Mutating a minibinder against a DUF4878 domain-containing protein

The target is a DUF4878 domain-containing protein from unclassified Anaerobiospirillum.

Target sequence: MMKFIRNTLTAAALALALTACGEPTQQVCATYIEGIYGNDPAKVMSTFNTNDAAPEKVREVHGKLKLILDEGQKEIAKRGGMDSYEIVDEKRAGNEALVTVKVKFKDGSVDEHQVPLVKVKGKWYVTNM

Starting binder sequence: SDEEEIEEELEEIDELIEEFAKRAVRFLKRYPEVDDDFDAEEVFSGFSPLYGLISPLVKRAKRTMKPGMLKVLRAIKELLEIFLE

The two are predicted to dock like this:
Amino acid sequence: MMKFIRNTLTAAALALALTACGEPTQQVCATYIEGIYGNDPAKVMSTFNTNDAAPEKVREVHGKLKLILDEGQKEIAKRGGMDSYEIVDEKRAGNEALVTVKVKFKDGSVDEHQVPLVKVKGKWYVTNM
Amino acid sequence: SDEEEIEEELEEIDELIEEFAKRAVRFLKRYPEVDDDFDAEEVFSGFSPLYGLISPLVKRAKRTMKPGMLKVLRAIKELLEIFLE
């Protein structure tokens, strides 16, 4: 019984450490996941390529993202919040990548997502296509 | 009415989700495990944690039709419009 409590906390820390120490694609993906489930729109924005965007457009996207994440926390809270996440696969083709992540919630439910990434001028970003 | 506005926003969001899903399938076909018989909402919600968070918000708005959802629905629509160009 109690091994689940220790394993849950240890797994969350290990998953974050593994993704943070790994490939640049996995580091960007980890920042993105943590921004979404942590209700941190600035962290989410930091994973997008905004280099060619006007400051007003960046502020507009940030504001919309904040509204979506604020409301989305209610859906996350219904599941107890994120317990951990694990990057389970990465496929690369040139300047494109697709990272598969499993997100475990504290109610025991799991979501699986594919996070598309592009490399632009040596840096990886989450692409929204 | 507020219900009519919500329904209009939801219809526009559905159209944007369809377009996103088509683009996502083209992207995923570079990784050939993608099923040609796809469900747009399933592809959309699985194609990023952000869209996995948007999908249940849209479903809740459809189910409840509450006017308090209008602001976030407009944010969703406008964000998707920006992402699509």

All structures and mutation effects here are inferred by computation, not measured.

Problem 1. The reference, meaning the best design so far, is the starting binder. Its S48 hydrogen-bonds to target Y32 and Q114, R60 forms salt bridges with target E71 and E75, and A75 touches target K64 and L67. What is S48E+R60E+A75R predicted to do to binding?

Solution. Predicted binding becomes much weaker. Binder E48 loses the backbone bond to Q114, E60 loses both salt bridges, and R75 adds target I68. Placing an acid opposite two glutamates probably hurts, though the mutations are not separated.

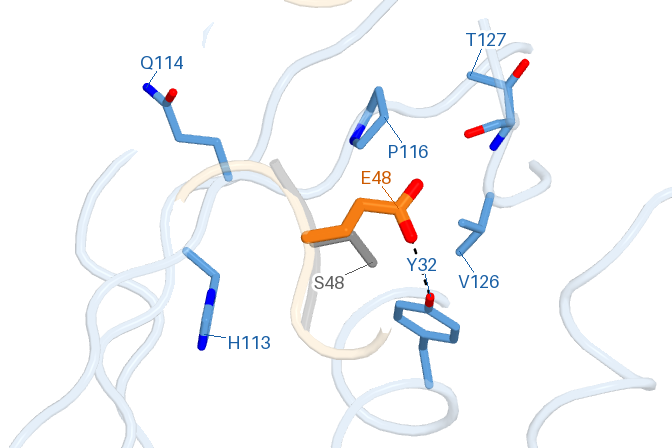
S48E near target Y32, Q114 and P116, with the old side chain gray, the new one orange and target residues blue. Throughout, dashed lines are the polar contacts of just the one model drawn; a bond that most other predictions lack is treated as absent in the text.

Problem 2. Binder loop residue E33 pairs with target K91, and L50 in helix 3 touches target I36 and L65. Does E33I+L50M make a better binder in the model?

Solution. No, it is about the same, and the reference stands. The salt bridge disappears, while M50 also reaches target Y32 and F48. Either the bridge matters little or the extra packing offsets it.

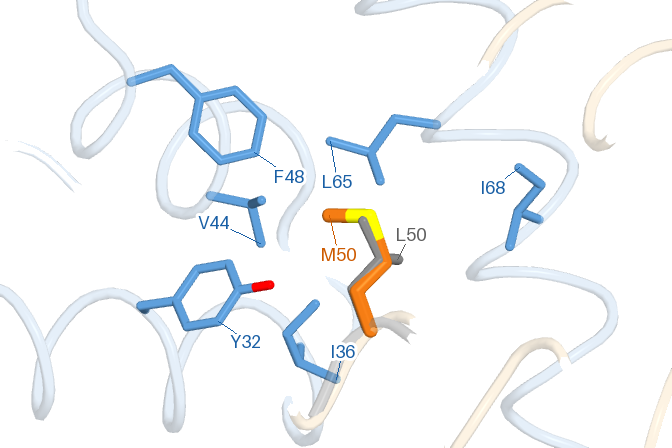
L50M among target Y32, I36, F48 and L65.

Problem 3. Binder R23 grazes target M129, P49 nestles among target Y32, I36, Y37, H113 and V115, and I76 meets target I68. If built, would R23K+P49E+I76V be expected to outbind the reference?

Solution. Probably not; it is predicted to fall far short. No reliable binding arrangement emerges, so contacts cannot explain the loss. Burying a charge in proline's largely hydrophobic pocket is a plausible cause.

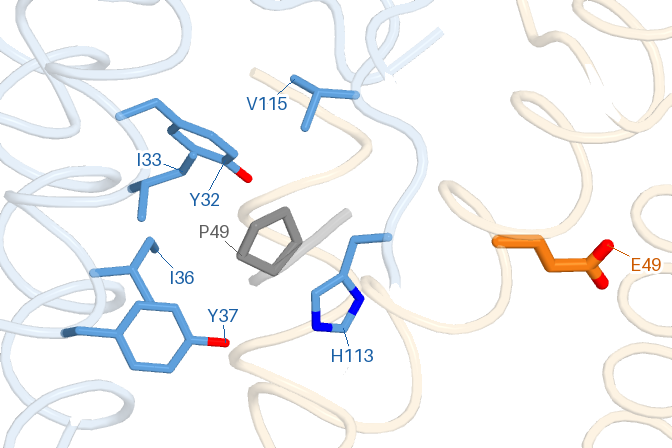
P49E laid onto the reference pose, near target Y32, I36 and Y37.

Problem 4. Binder Y31 lies against target K91 and L98, G46 makes a backbone hydrogen bond with target Q114, and P49 fills its pocket. True or false: Y31Q+G46L+P49T costs predicted binding.

Solution. False; predicted binding holds about level, and the reference stays. Binder Q31 keeps L98, L46 keeps the backbone bond, and T49 retains most of the pocket. Threonine is small and uncharged, which may explain the tolerance.

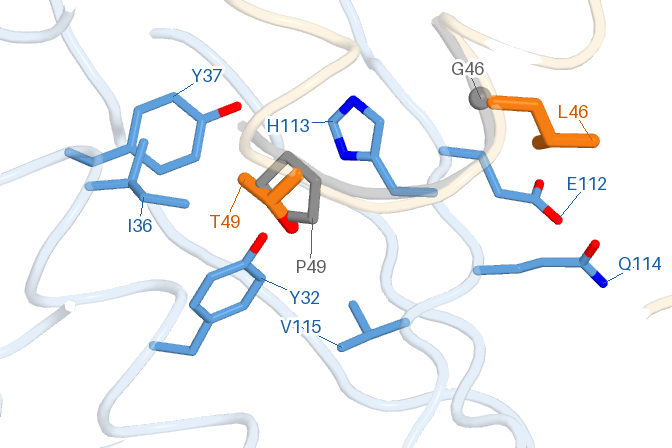
P49T and G46L near target Y32, I36, Y37 and Q114.

Problem 5. Binder F20 touches target M129, L53 touches target G72 and I76, and A75 sits by target K64 and L67. Could you tell me whether F20W+L53M+A75E gains or loses predicted affinity?

Solution. Neither, so it is not adopted. Binder W20 keeps M129, M53 adds target I36 and L69, and E75 pairs with K64. The chemistry looks compatible, but contacts lost elsewhere may cancel any benefit.

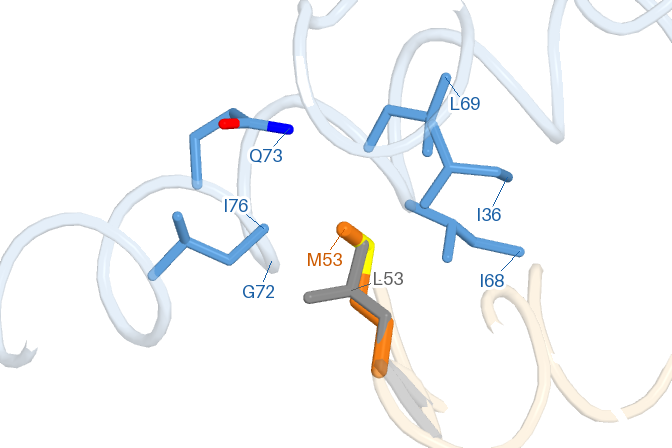
L53M among target I36, L69, G72 and I76.

Problem 6. Binder R30 in helix 1 forms a salt bridge with target E96, and G46 in helix 2 bonds to the backbone of target Q114. What consequence does R30M+G46K have for modelled binding?

Solution. Modelled binding becomes stronger, and this candidate becomes the reference. Binder M30 trades the bridge for contact with target K91, K46 keeps the backbone bond, and F27 gains target L98. Helix 1 may settle better against the target's strands, but neither mutation can be credited alone.

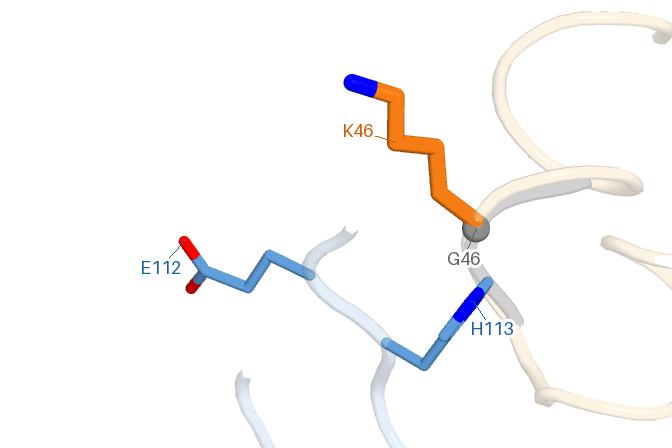
G46K beside target E112 and H113.

Problem 7. Binder L28 rests on target E96, A97 and L98, and L53 on target G72 and I76. Is L28E+L53N predicted to improve the binder?

Solution. No, it is predicted to be far worse, with no dependable pose. Both leucines give way to polar side chains, which presumably cover the target's hydrophobic patches poorly.

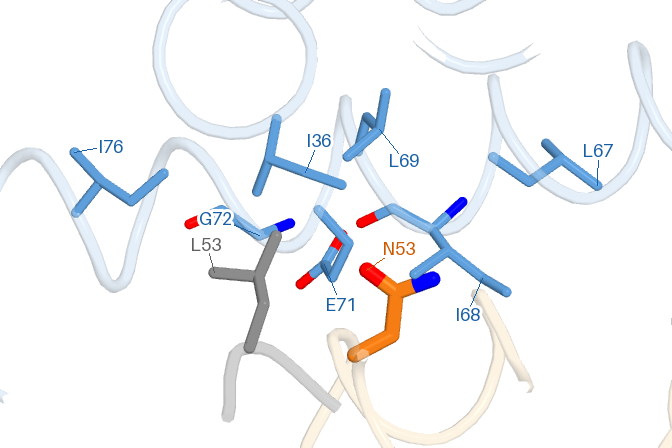
L53N laid onto the reference pose, near target I36, G72 and I76.

Problem 8. The binder's same two leucines flank P49 in sequence, and that proline occupies the pocket at target Y32, I36 and Y37. Would L28K+P49F+L53Q be expected to beat the reference?

Solution. Probably not; its predicted binding falls short. Binder K28 has no lasting contact, Q53 shifts to target I36 and L69, and F49 moves to target F48, V126, T127 and N128. The ring seems too large for the pocket, and losing the leucines may contribute.

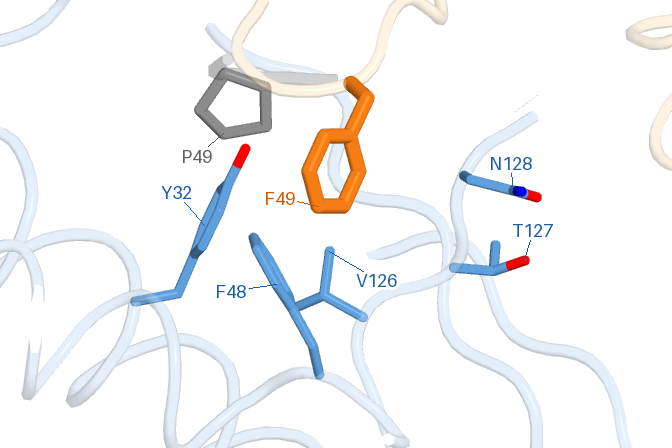
P49F near target F48, T127 and N128, with the old binder laid onto the new pose.

Problem 9. Binder K46 bonds to the backbone of target Q114, and E78 in helix 4 forms a salt bridge with target K64. True or false: K46R+E78A weakens predicted binding.

Solution. False; predicted binding is retained, and the reference is unchanged. Binder R46 preserves the backbone bond, and A78 still touches K64. That salt bridge appears dispensable.

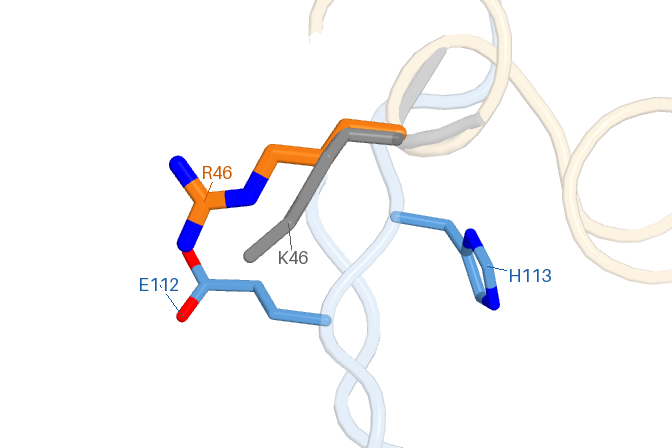
K46R beside target E112 and H113.

Problem 10. Binder R23 hydrogen-bonds to the backbone of target M129, Y51 bonds to target N128, and L79 contacts target V61, K64 and I68. Please say whether R23Y+Y51R+L79M gains or loses predicted affinity.

Solution. It loses a great deal of predicted affinity. Binder Y23 moves to N128, R51 bonds to N128 and M129, and M79 adds target L65 and M129. Meanwhile binder F20 and F27 lose M129, so the new contacts may displace more useful ones.

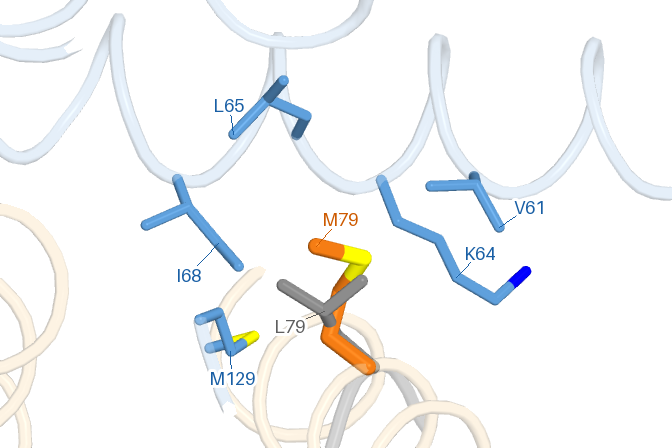
L79M among target V61, K64, L65, I68 and M129.

Problem 11. Binder R23 bonds to target M129, L28 covers target E96, A97 and L98, and M69 brushes target E71. How does R23M+L28I+M69D affect computed binding?

Solution. Computed binding becomes weaker. Binder M23 touches M129 without the hydrogen bond, I28 shifts to target L98 and Q114, and D69 makes no stable contact. The missing bond, the altered shape or an acid near E71 could each be responsible.

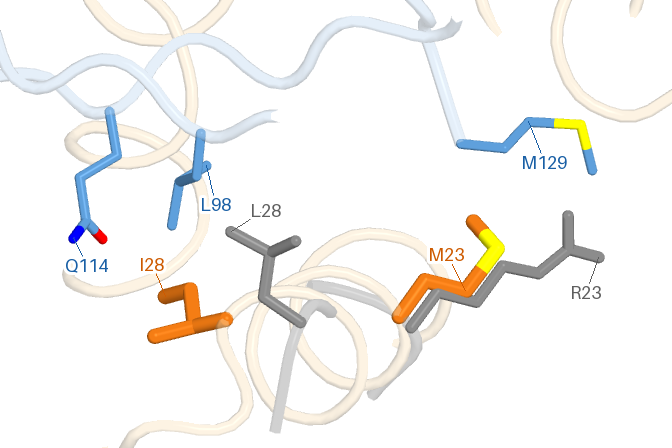
L28I and R23M near target L98, Q114 and M129, with the old binder laid onto the new pose.

Problem 12. Binder Y31 touches target K91, I76 touches target I68, and F83 touches target F48 and N128. Does Y31E+I76L+F83M give a better predicted binder?

Solution. No, a worse one. Binder L76 and M83 keep their partners, while E31 bonds to target Q114 but approaches target D89. Charge repulsion and looser packing along helix 4 are possible causes.

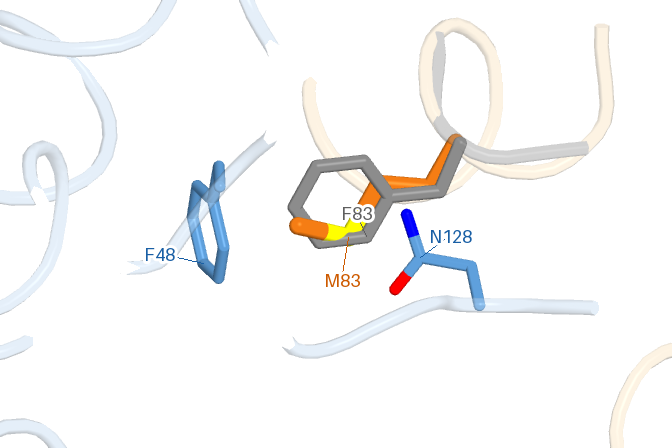
F83M against target F48 and N128.

Problem 13. Binder F47 lies against target P116 and M129, and P49 sits in the pocket at target Y32. If made, would F47P+P49E be expected to bind better than the reference?

Solution. Probably not; the prediction puts it far behind. The binder shifts, and P47 only skims target E112, H113 and Q114. Binder E49 hydrogen-bonds to target Y37 and H113, probably too little to repay burying a charge and losing the aromatic ring.

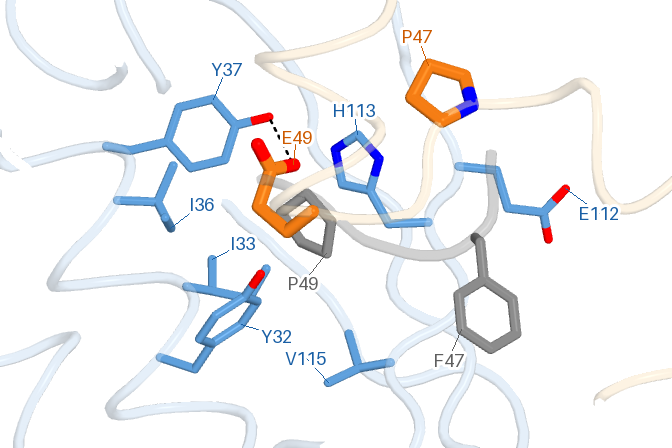
P49E and F47P near target Y32, Y37, E112 and H113.

Problem 14. Binder Y31 touches target K91, loop residue P32 has no regular partner, and P56 in helix 3 meets target E75. True or false: Y31F+P32E+P56R sacrifices some predicted binding.

Solution. False; it gains predicted binding and becomes the reference. Binder F31 spreads across target K91, R92, A93, E96, A97 and L98, and E32 hydrogen-bonds to target Q114. Binder R56 pairs with target D111, despite the nearby positive charge of target R79. Dropping the hydroxyl may let the ring settle more closely, but any of the three mutations could contribute.

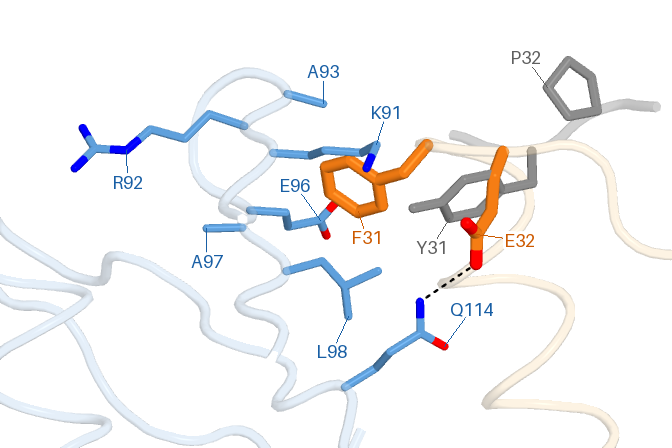
Y31F and P32E near target K91, A93, L98 and Q114, with the old binder laid onto the new pose.

Problem 15. Binder F20 contacts target N128 and M129, and M69 contacts target E71. Could you say whether F20L+M69L raises or lowers predicted affinity?

Solution. Neither, and the reference stays. Binder L20 makes only faint contact and L69 keeps E71. Binder Y51 gains contacts with N128 and M129, perhaps compensating for the smaller side chain.

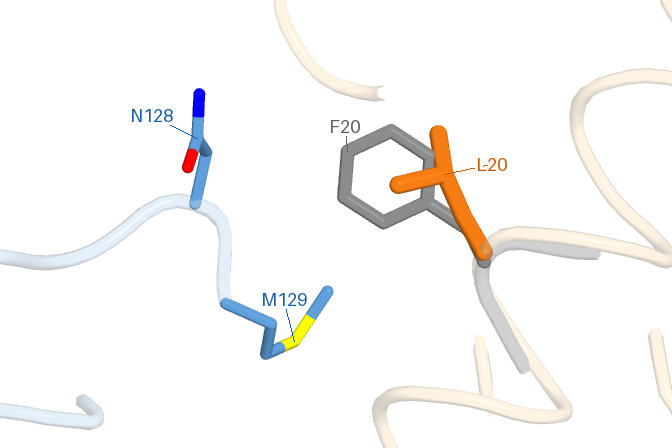
F20L beside target N128 and M129.

Problem 16. Binder F27 spans target E96, L98, P116 and T127, M30 touches target E96, and L50 touches target L65. What follows for predicted binding from F27D+M30R+L50K?

Solution. Predicted binding becomes much weaker, and no trustworthy pose is found. The starting binder accommodates R30, so the likelier causes are the charges replacing hydrophobic F27 and L50.

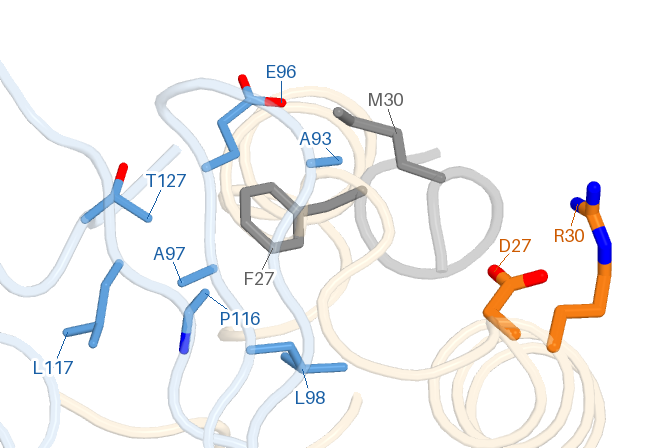
F27D and M30R laid onto the reference pose, near target E96, L98 and P116.

The best design overall is candidate 14, which carries R30M+Y31F+P32E+G46K+P56R and is predicted to bind far better than the start.

Final binder sequence: SDEEEIEEELEEIDELIEEFAKRAVRFLKMFEEVDDDFDAEEVFSKFSPLYGLISRLVKRAKRTMKPGMLKVLRAIKELLEIFLE

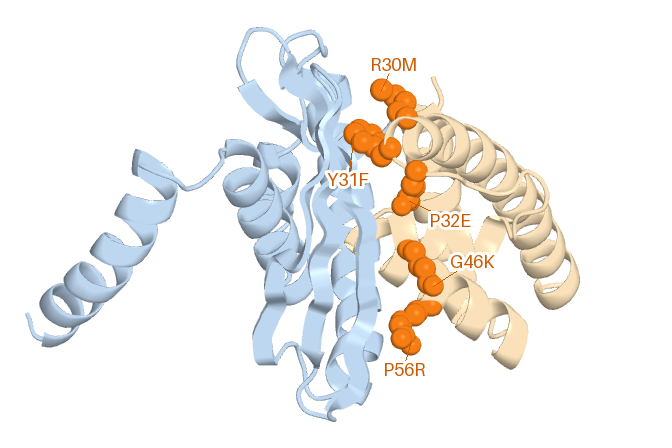
The final complex, with the target pale blue, the binder pale orange and the mutated side chains as orange spheres.

For this target, the predictions favor a hydrophobic center with polar partners around it, though grouped mutations leave individual roles uncertain. Binder position 49 suits a small, uncharged residue in the pocket at target Y32, I36 and Y37, with leucine or methionine at 50 and 53. Binder F27, L28, F31 and F47 cover the target surface around L98 and P116, while I76, L79 and F83 extend the packing to target I68, V61 and F48.

At the edges, the predictions favor keeping binder R23 near target M129, S48 bonded to target Y32, and R60 opposite target E71 and E75. The best design also has M30, K46, E32 bonded to target Q114, and R56 paired with target D111. Binder positions 20, 33 and 78 appear more forgiving. The predictions argue against charged or polar replacements at 27, 28, 50 and 53, a charge or bulky ring at 49, proline at 47, and acids facing the target's acidic residues.